Student: A leucine on one helix, flanked by acidic residues, marks this site on an antibiotic biosynthesis monooxygenase from Gammaproteobacteria.

The target sequence is: MAKVVLKGHIIIPKTNRQVILDELKKHIDLTRQESGCLIFQITQDNSDADKFWVYEEFVNKEAFDLHQARVHLSDWGRVSCGVQRYYEPLIVVD

The starting binder, a nanobody numbered sequentially rather than by an antibody scheme, is: EVQLVESGGGLVQPGGSLTLSCAASGFVSSSTIWAWYRQAPGKKRELVAAITKSGYQLYMDSVKGRFTISRDNAKNSVYLQMNSLRAEDTAVYYCARFDPRYYFEFSWGQGTLVTVSS

Structure prediction before any mutation:
Amino acid sequence: MAKVVLKGHIIIPKTNRQVILDELKKHIDLTRQESGCLIFQITQDNSDADKFWVYEEFVNKEAFDLHQARVHLSDWGRVSCGVQRYYEPLIVVD
Amino acid sequence: EVQLVESGGGLVQPGGSLTLSCAASGFVSSSTIWAWYRQAPGKKRELVAAITKSGYQLYMDSVKGRFTISRDNAKNSVYLQMNSLRAEDTAVYYCARFDPRYYFEFSWGQGTLVTVSS
């Protein structure tokens, strides 16, 4: 089954940033515990404090879909509604 | 339009076991992801386990090794085997499904109560 990659960036506004970052830490920990997660990296941009680079790898599309299901009603999902997401189309690696 | 009906909840002593069942009436896409969520009094609804078409499984950390999710596509059904039950597992358990193409459109059952008490 083909590996999938999601990459891009998110904008975490200064308003409520600390609350969002606290939930982001939990979200990262939970995602890395998913058996289908290979890589999950979120890194603040060196110049733009609002901007965070996102790089994710999952073993296949179903693993990614399970991840999306978990996020849907998670604390991260609820807290991050104000976060703007700018992702490239999902990449399938044969 | 799809109705999900949970069953199998009840009162059980700590260390006991229960099997929850959920059956769908009506059309269910073969690509459906099935999940069990639970909501304890005063807490938010949380994912317990999920299973994909090909059998990939996800569990919340506190239930790993104790709970097993399974699905029977011919019966449009999903199951949750719960072993070594603890008081903290007391909650209303909800069957849910969604199509991965439509991440905002979950279907939910009415819930079944599980009480773990001596």
């Amino acid at each position: 089954m083909a590996k999938v990659v999601l990459k891009g960036h998110i904008i975490i506004p200064k308003t409520n940033r600390q609350v969002i970052l606290d939930e982001l830490k939990k979200h990262i920990d939970l995602t890395r515990q998913e058996s289908g997660c290979l890589i999950f990296q979120i890194t603040q941009d060196n110049s733009d404090a609002d901007k965070f680079w996102v790089y994710e790898e999952f073993v296949n599309k179903e693993a990614f879909d399970l991840h999306q299901a978990r996020v849907h009603l998670s604390d991260w999902g609820r807290v991050s509604c104000g976060v703007q997401r700018y992702y490239e189309p999902l990449i399938v690696v044969d | 339009e799809v109705q999900l009906v949970e069953s199998g909840g009840g009162l059980v002593q700590p260390g006991g076991s229960l099997t929850l069942s959920c059956a769908a009436s009506g059309f269910v896409s073969s690509s459906t992801i099935w999940a069990w969520y639970r909501q304890a009094p005063g807490k938010k609804r949380e994912l317990v386990a999920a299973i994909t078409k090909s059998g990939y499984q996800l569990y919340m950390d506190s239930v790993k090794g104790r709970f097993t999710i399974s699905r029977d596509n011919a019966k449009n059904s999903v199951y949750l085997q719960m072993n070594s039950l603890r008081a903290e597992d007391t909650a209303v358990y909800y069957c849910a499904r969604f199509d991965p193409r439509y991440y905002f459109e979950f279907s939910w059952g009415q819930g079944t109560l599980v009480t773990v008490s001596s």

How do they meet?

Tutor: That leucine, target L66, lies against binder I33 in CDR1 and T52, Y56 and L58 in CDR2. CDR3 and framework residues cover target A69 through D75. Every structure and outcome here is computed, not measured.

Student: How should binder F98→R rank against the starting design?

Tutor: Far below it, by prediction. In CDR3, F98 rests on target A69, whereas the arginine variant has no reliably modelled placement. A charge probably suits that small nonpolar surface poorly.

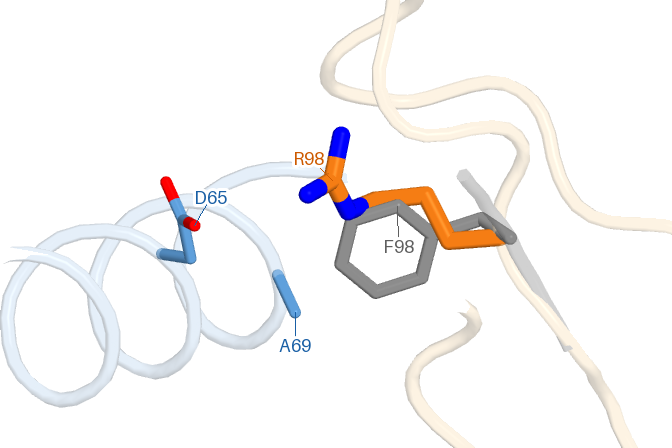
F98→R overlaid on the earlier pose, with the old side chain gray, the new orange, and target D65 and A69 blue. Here and below, any dashes link polar atoms that lie close in one sampled model; the description keeps to bonds found in a majority of the models.

Student: What does T52→S + F106→Y do to the interaction?

Tutor: It tightens the predicted interaction, making this the running best. Serine keeps threonine's hydrogen bond to target E62 and its contact with L66. In CDR3, tyrosine still meets target A69 and H72, and adds a hydrogen bond to the A69 backbone. Either change could be responsible.

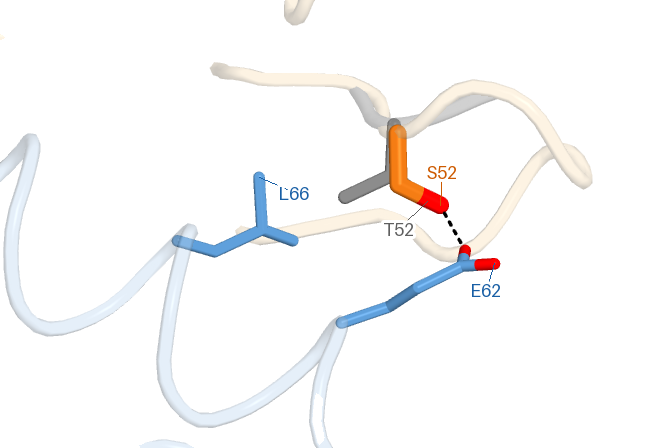
T52→S beside target E62 and L66.

Student: What is the net effect of Y56→K?

Tutor: A loss in predicted binding. In the running best, tyrosine lies against target A63 and L66 and hydrogen-bonds to S35 and the G36 backbone. Lysine retains only L66, which binder I33 stops touching. A flexible, charged chain seems a poor substitute for the ring.

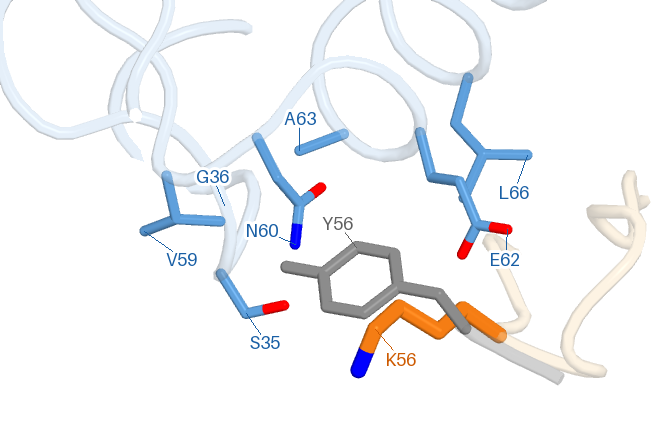
Y56→K among target S35, G36, A63 and L66.

Student: Is S52→L expected to increase affinity?

Tutor: No, a large decrease is expected, and no dependable binding arrangement emerges. Leucine cannot reproduce serine's hydrogen bond to target E62, and may be too bulky beside L66.

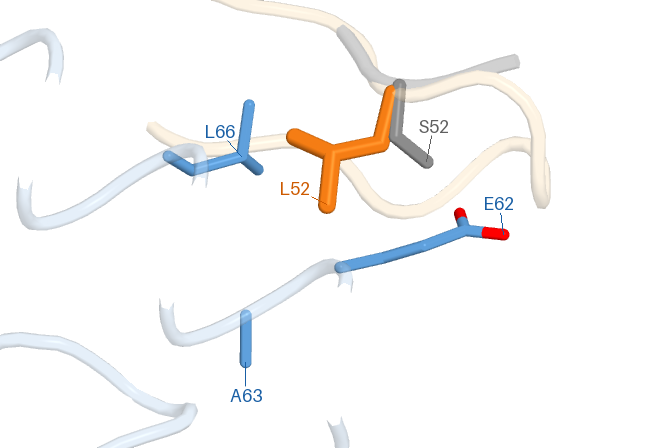
S52→L overlaid on the earlier pose, near target E62, A63 and L66.

Student: Where should S52→R rank against the running best?

Tutor: Far below, with the predicted complex again uncertain. Arginine might seem a natural partner for target E62, but the space serine occupies probably cannot hold it.

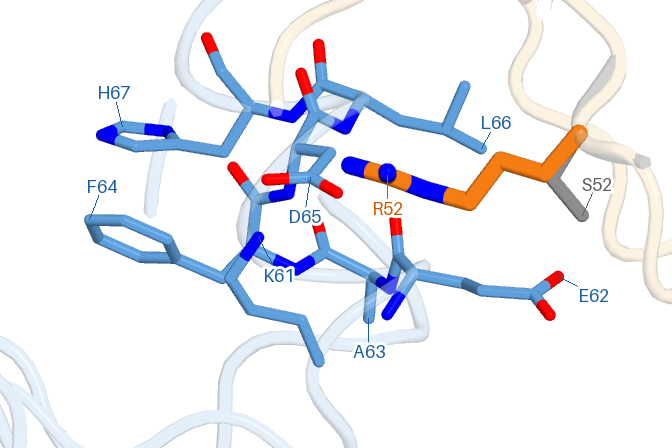
S52→R overlaid on the earlier pose, near target E62, D65 and L66.

Student: What does Y103→S do to the interaction?

Tutor: Nothing notable; the modelled interaction holds, and the running best stays. This CDR3 tyrosine hydrogen-bonds to target D65, while serine makes no lasting contact. The bond appears dispensable, perhaps because water can replace it.

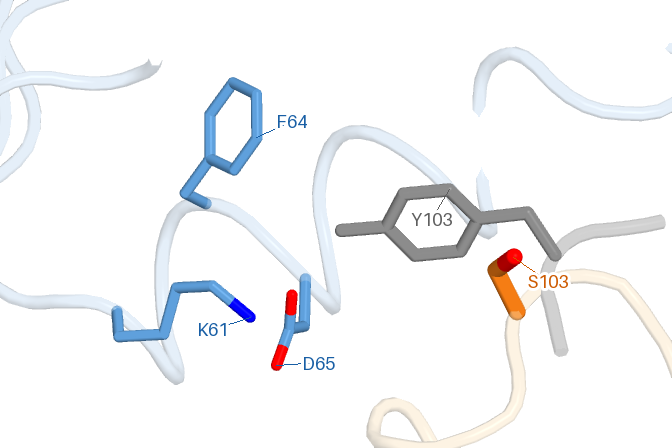
Y103→S near target K61, F64 and D65.

Student: What is the net effect of D99→E?

Tutor: A gain in predicted binding, so it carries forward. Neither acid steadily touches the target from this CDR3 position. Elsewhere, binder A50 gains contact with target L66, and binder Y59 forms a backbone hydrogen bond with target S35, while binder Y37 and S54 each lose a hydrogen bond. The effect may be indirect; contacts at the changed position don't explain it.

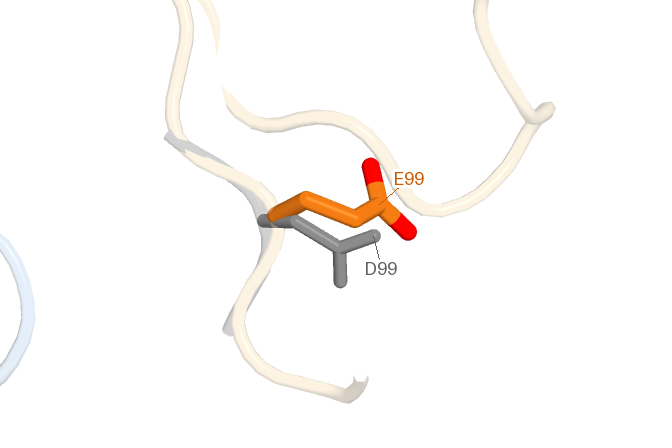
D99→E with the old binder overlaid on the new pose and no target residue near enough to draw.

Student: Is I33→Y + Y106→F expected to increase affinity?

Tutor: No, it is expected to stay about the same, and neither change is kept. Y33 retains target L66, reaches E62 and hydrogen-bonds to D65. F106 adds target A69 to the L73 contact that tyrosine now makes. However, binder S52 loses target L66, so gains and losses may cancel.

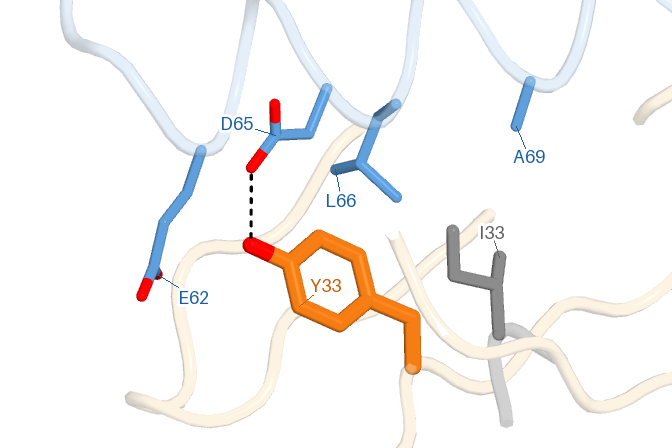
I33→Y beside target E62, D65, L66 and A69.

Student: How should F104→E rank?

Tutor: Far below the running best in predicted binding. This CDR3 ring leans on target H72, whereas glutamate finds no steady partner. The backbone pairing of binder Y59 with target S35 also disappears. Trading an aromatic surface for a charge may shift how the whole binder sits.

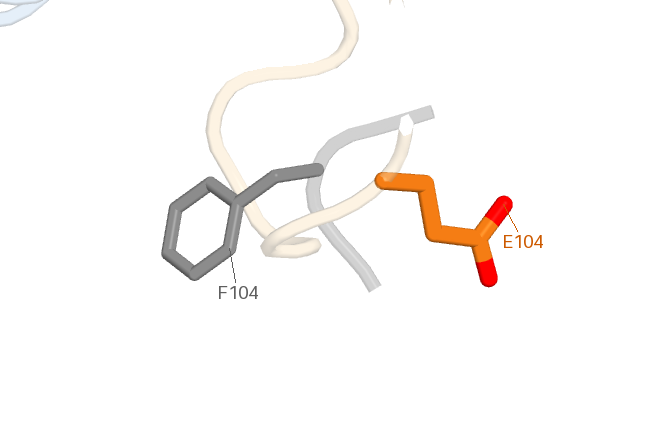
F104→E with the old binder overlaid on the new pose and no target residue near enough to draw.

Student: What does I33→L + A50→L do to the interaction?

Tutor: It greatly loosens the predicted interaction. Both positions keep target L66, with L33 adding target D65 and L50, in CDR2, adding target A69 and R70. Yet binder Y59 loses its hydrogen bonds to target S35. Extra bulk may wedge CDR2 away, though neither change can be blamed alone.

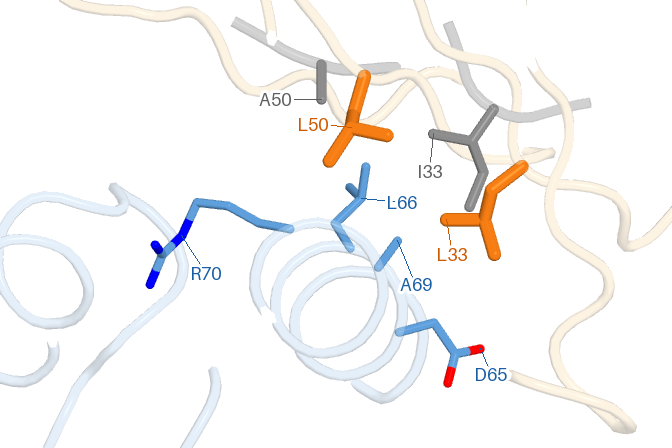
I33→L + A50→L beside target D65, L66, A69 and R70.

Student: What is the net effect of L58→S + Y59→L?

Tutor: A loss in computed binding. L58 nestles against target E34 and L66, while serine only grazes S35 and L66. Binder position 59 also loses its bonds to target S35. Those use the binder's backbone, which leucine still offers, so the pair probably displaces this stretch of CDR2.

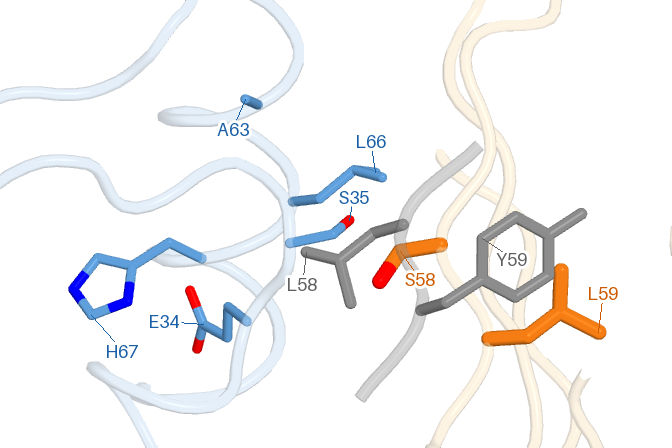
L58→S + Y59→L near target E34, S35 and L66.

Student: Is A50→Y expected to increase affinity?

Tutor: No, a steep decrease is expected. Alanine fits against target L66, and the tyrosine variant cannot be placed with confidence. There is probably too little room for a ring.

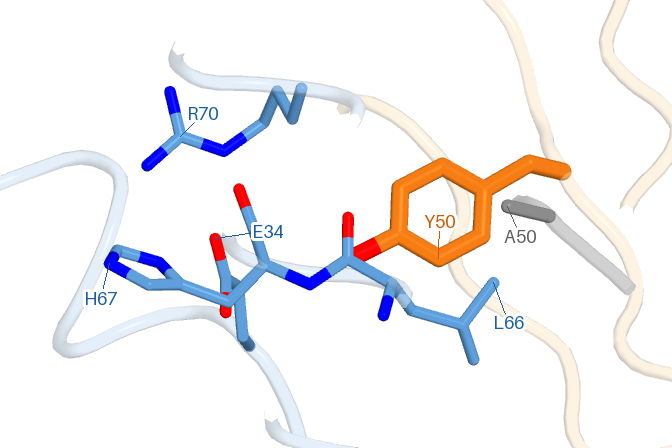
A50→Y among target E34, L66, H67 and R70.

Student: Where should Y56→F rank?

Tutor: Above the running best in predicted binding, so it takes over. By now tyrosine makes no hydrogen bond to the target, simply lying across V59, N60, E62, A63 and L66. Phenylalanine keeps those contacts and adds target M1. The ring seems to be what matters, and it may be easier to bury without a hydroxyl.

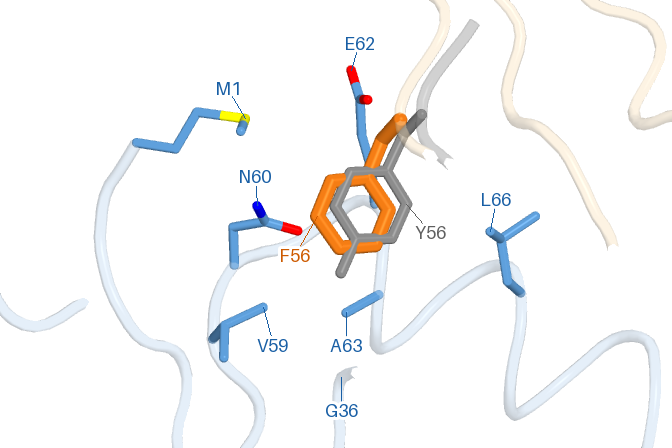
Y56→F beside target M1, V59, N60, E62, A63 and L66.

Student: What does Q57→P do to the interaction?

Tutor: It tightens the modelled interaction and is kept. Glutamine only brushes target S35, and proline brushes S35 and L66, while binder A50 and F56 lose contact with L66. The contacts don't explain the gain; proline may hold CDR2 in a favorable shape.

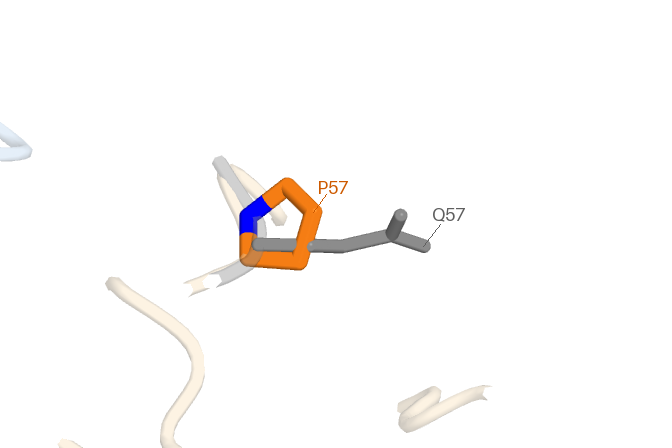
Q57→P, with no target residue near enough to draw.

Student: What is the net effect of S54→Y?

Tutor: Essentially none is predicted, so serine stays. This CDR2 position exchanges a hydrogen bond to target E62 for packing against it, apparently an even trade.

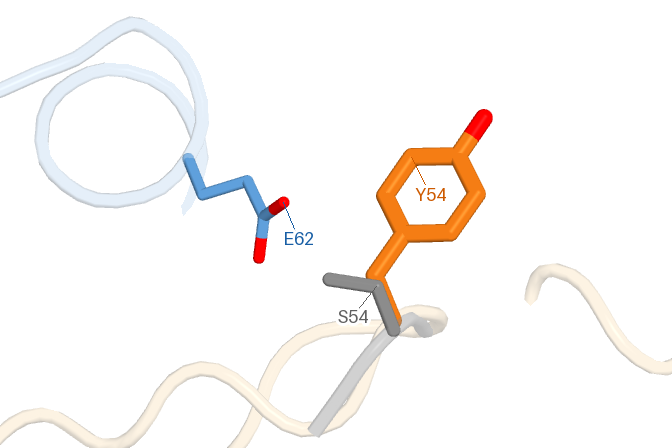
S54→Y beside target E62.

Student: Is L58→P expected to increase affinity?

Tutor: No, a large decrease is expected, with no trustworthy placement on the target. Proline probably forfeits leucine's fit against target E34 and L66, and may distort the adjacent backbone that bonds to target S35.

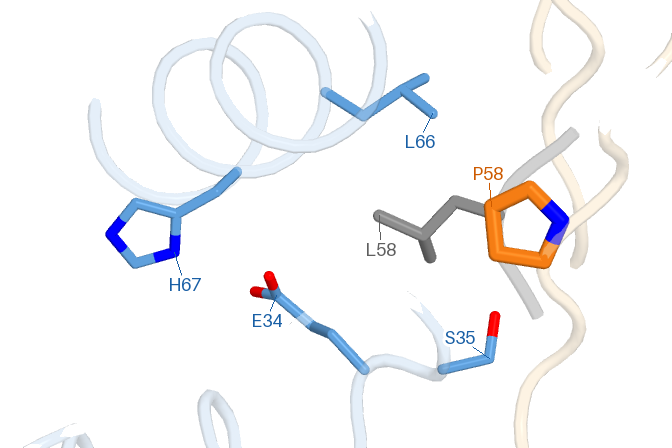
L58→P near target E34, S35, L66 and H67.

Student: Which design comes out best overall?

Tutor: The one carrying T52→S + Y56→F + Q57→P + D99→E + F106→Y. It is predicted to bind far better than the start, with a confidently modelled interface.

Its sequence is: EVQLVESGGGLVQPGGSLTLSCAASGFVSSSTIWAWYRQAPGKKRELVAAISKSGFPLYMDSVKGRFTISRDNAKNSVYLQMNSLRAEDTAVYYCARFEPRYYFEYSWGQGTLVTVSS

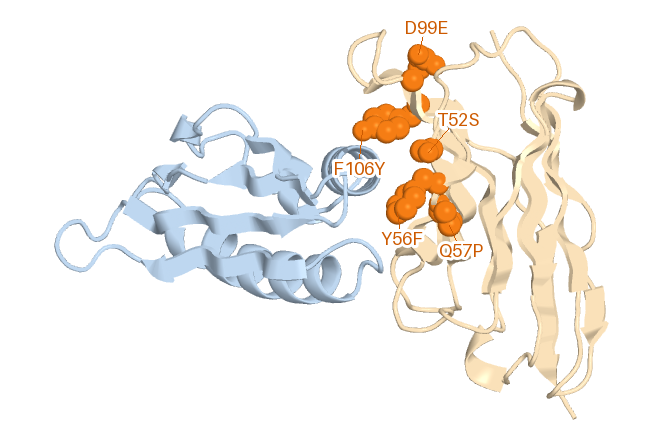
The final complex, with the target pale blue, the binder pale orange and side chains that differ from the start as orange spheres.

Student: What does this target want from a binder?

Tutor: The predictions favor a close CDR2 fit around target L66 and E62: small residues at binder 50 and 52, with a hydroxyl at 52, then phenylalanine at 56, proline at 57 and leucine at 58. Alongside, the backbones of binder Y59 and D61 pair with target S35 and Q33.

Over target A69, H72 and L73, they favor aromatic side chains at binder 98, 104 and 106, with glutamate at 99 apparently helping indirectly. Binder 54 and 103 look more forgiving.

They argue against bulk at binder 50 or 52, proline at 58, and charged replacements for the rings at 56, 98 or 104. Extra contacts alone do not ensure better predicted binding.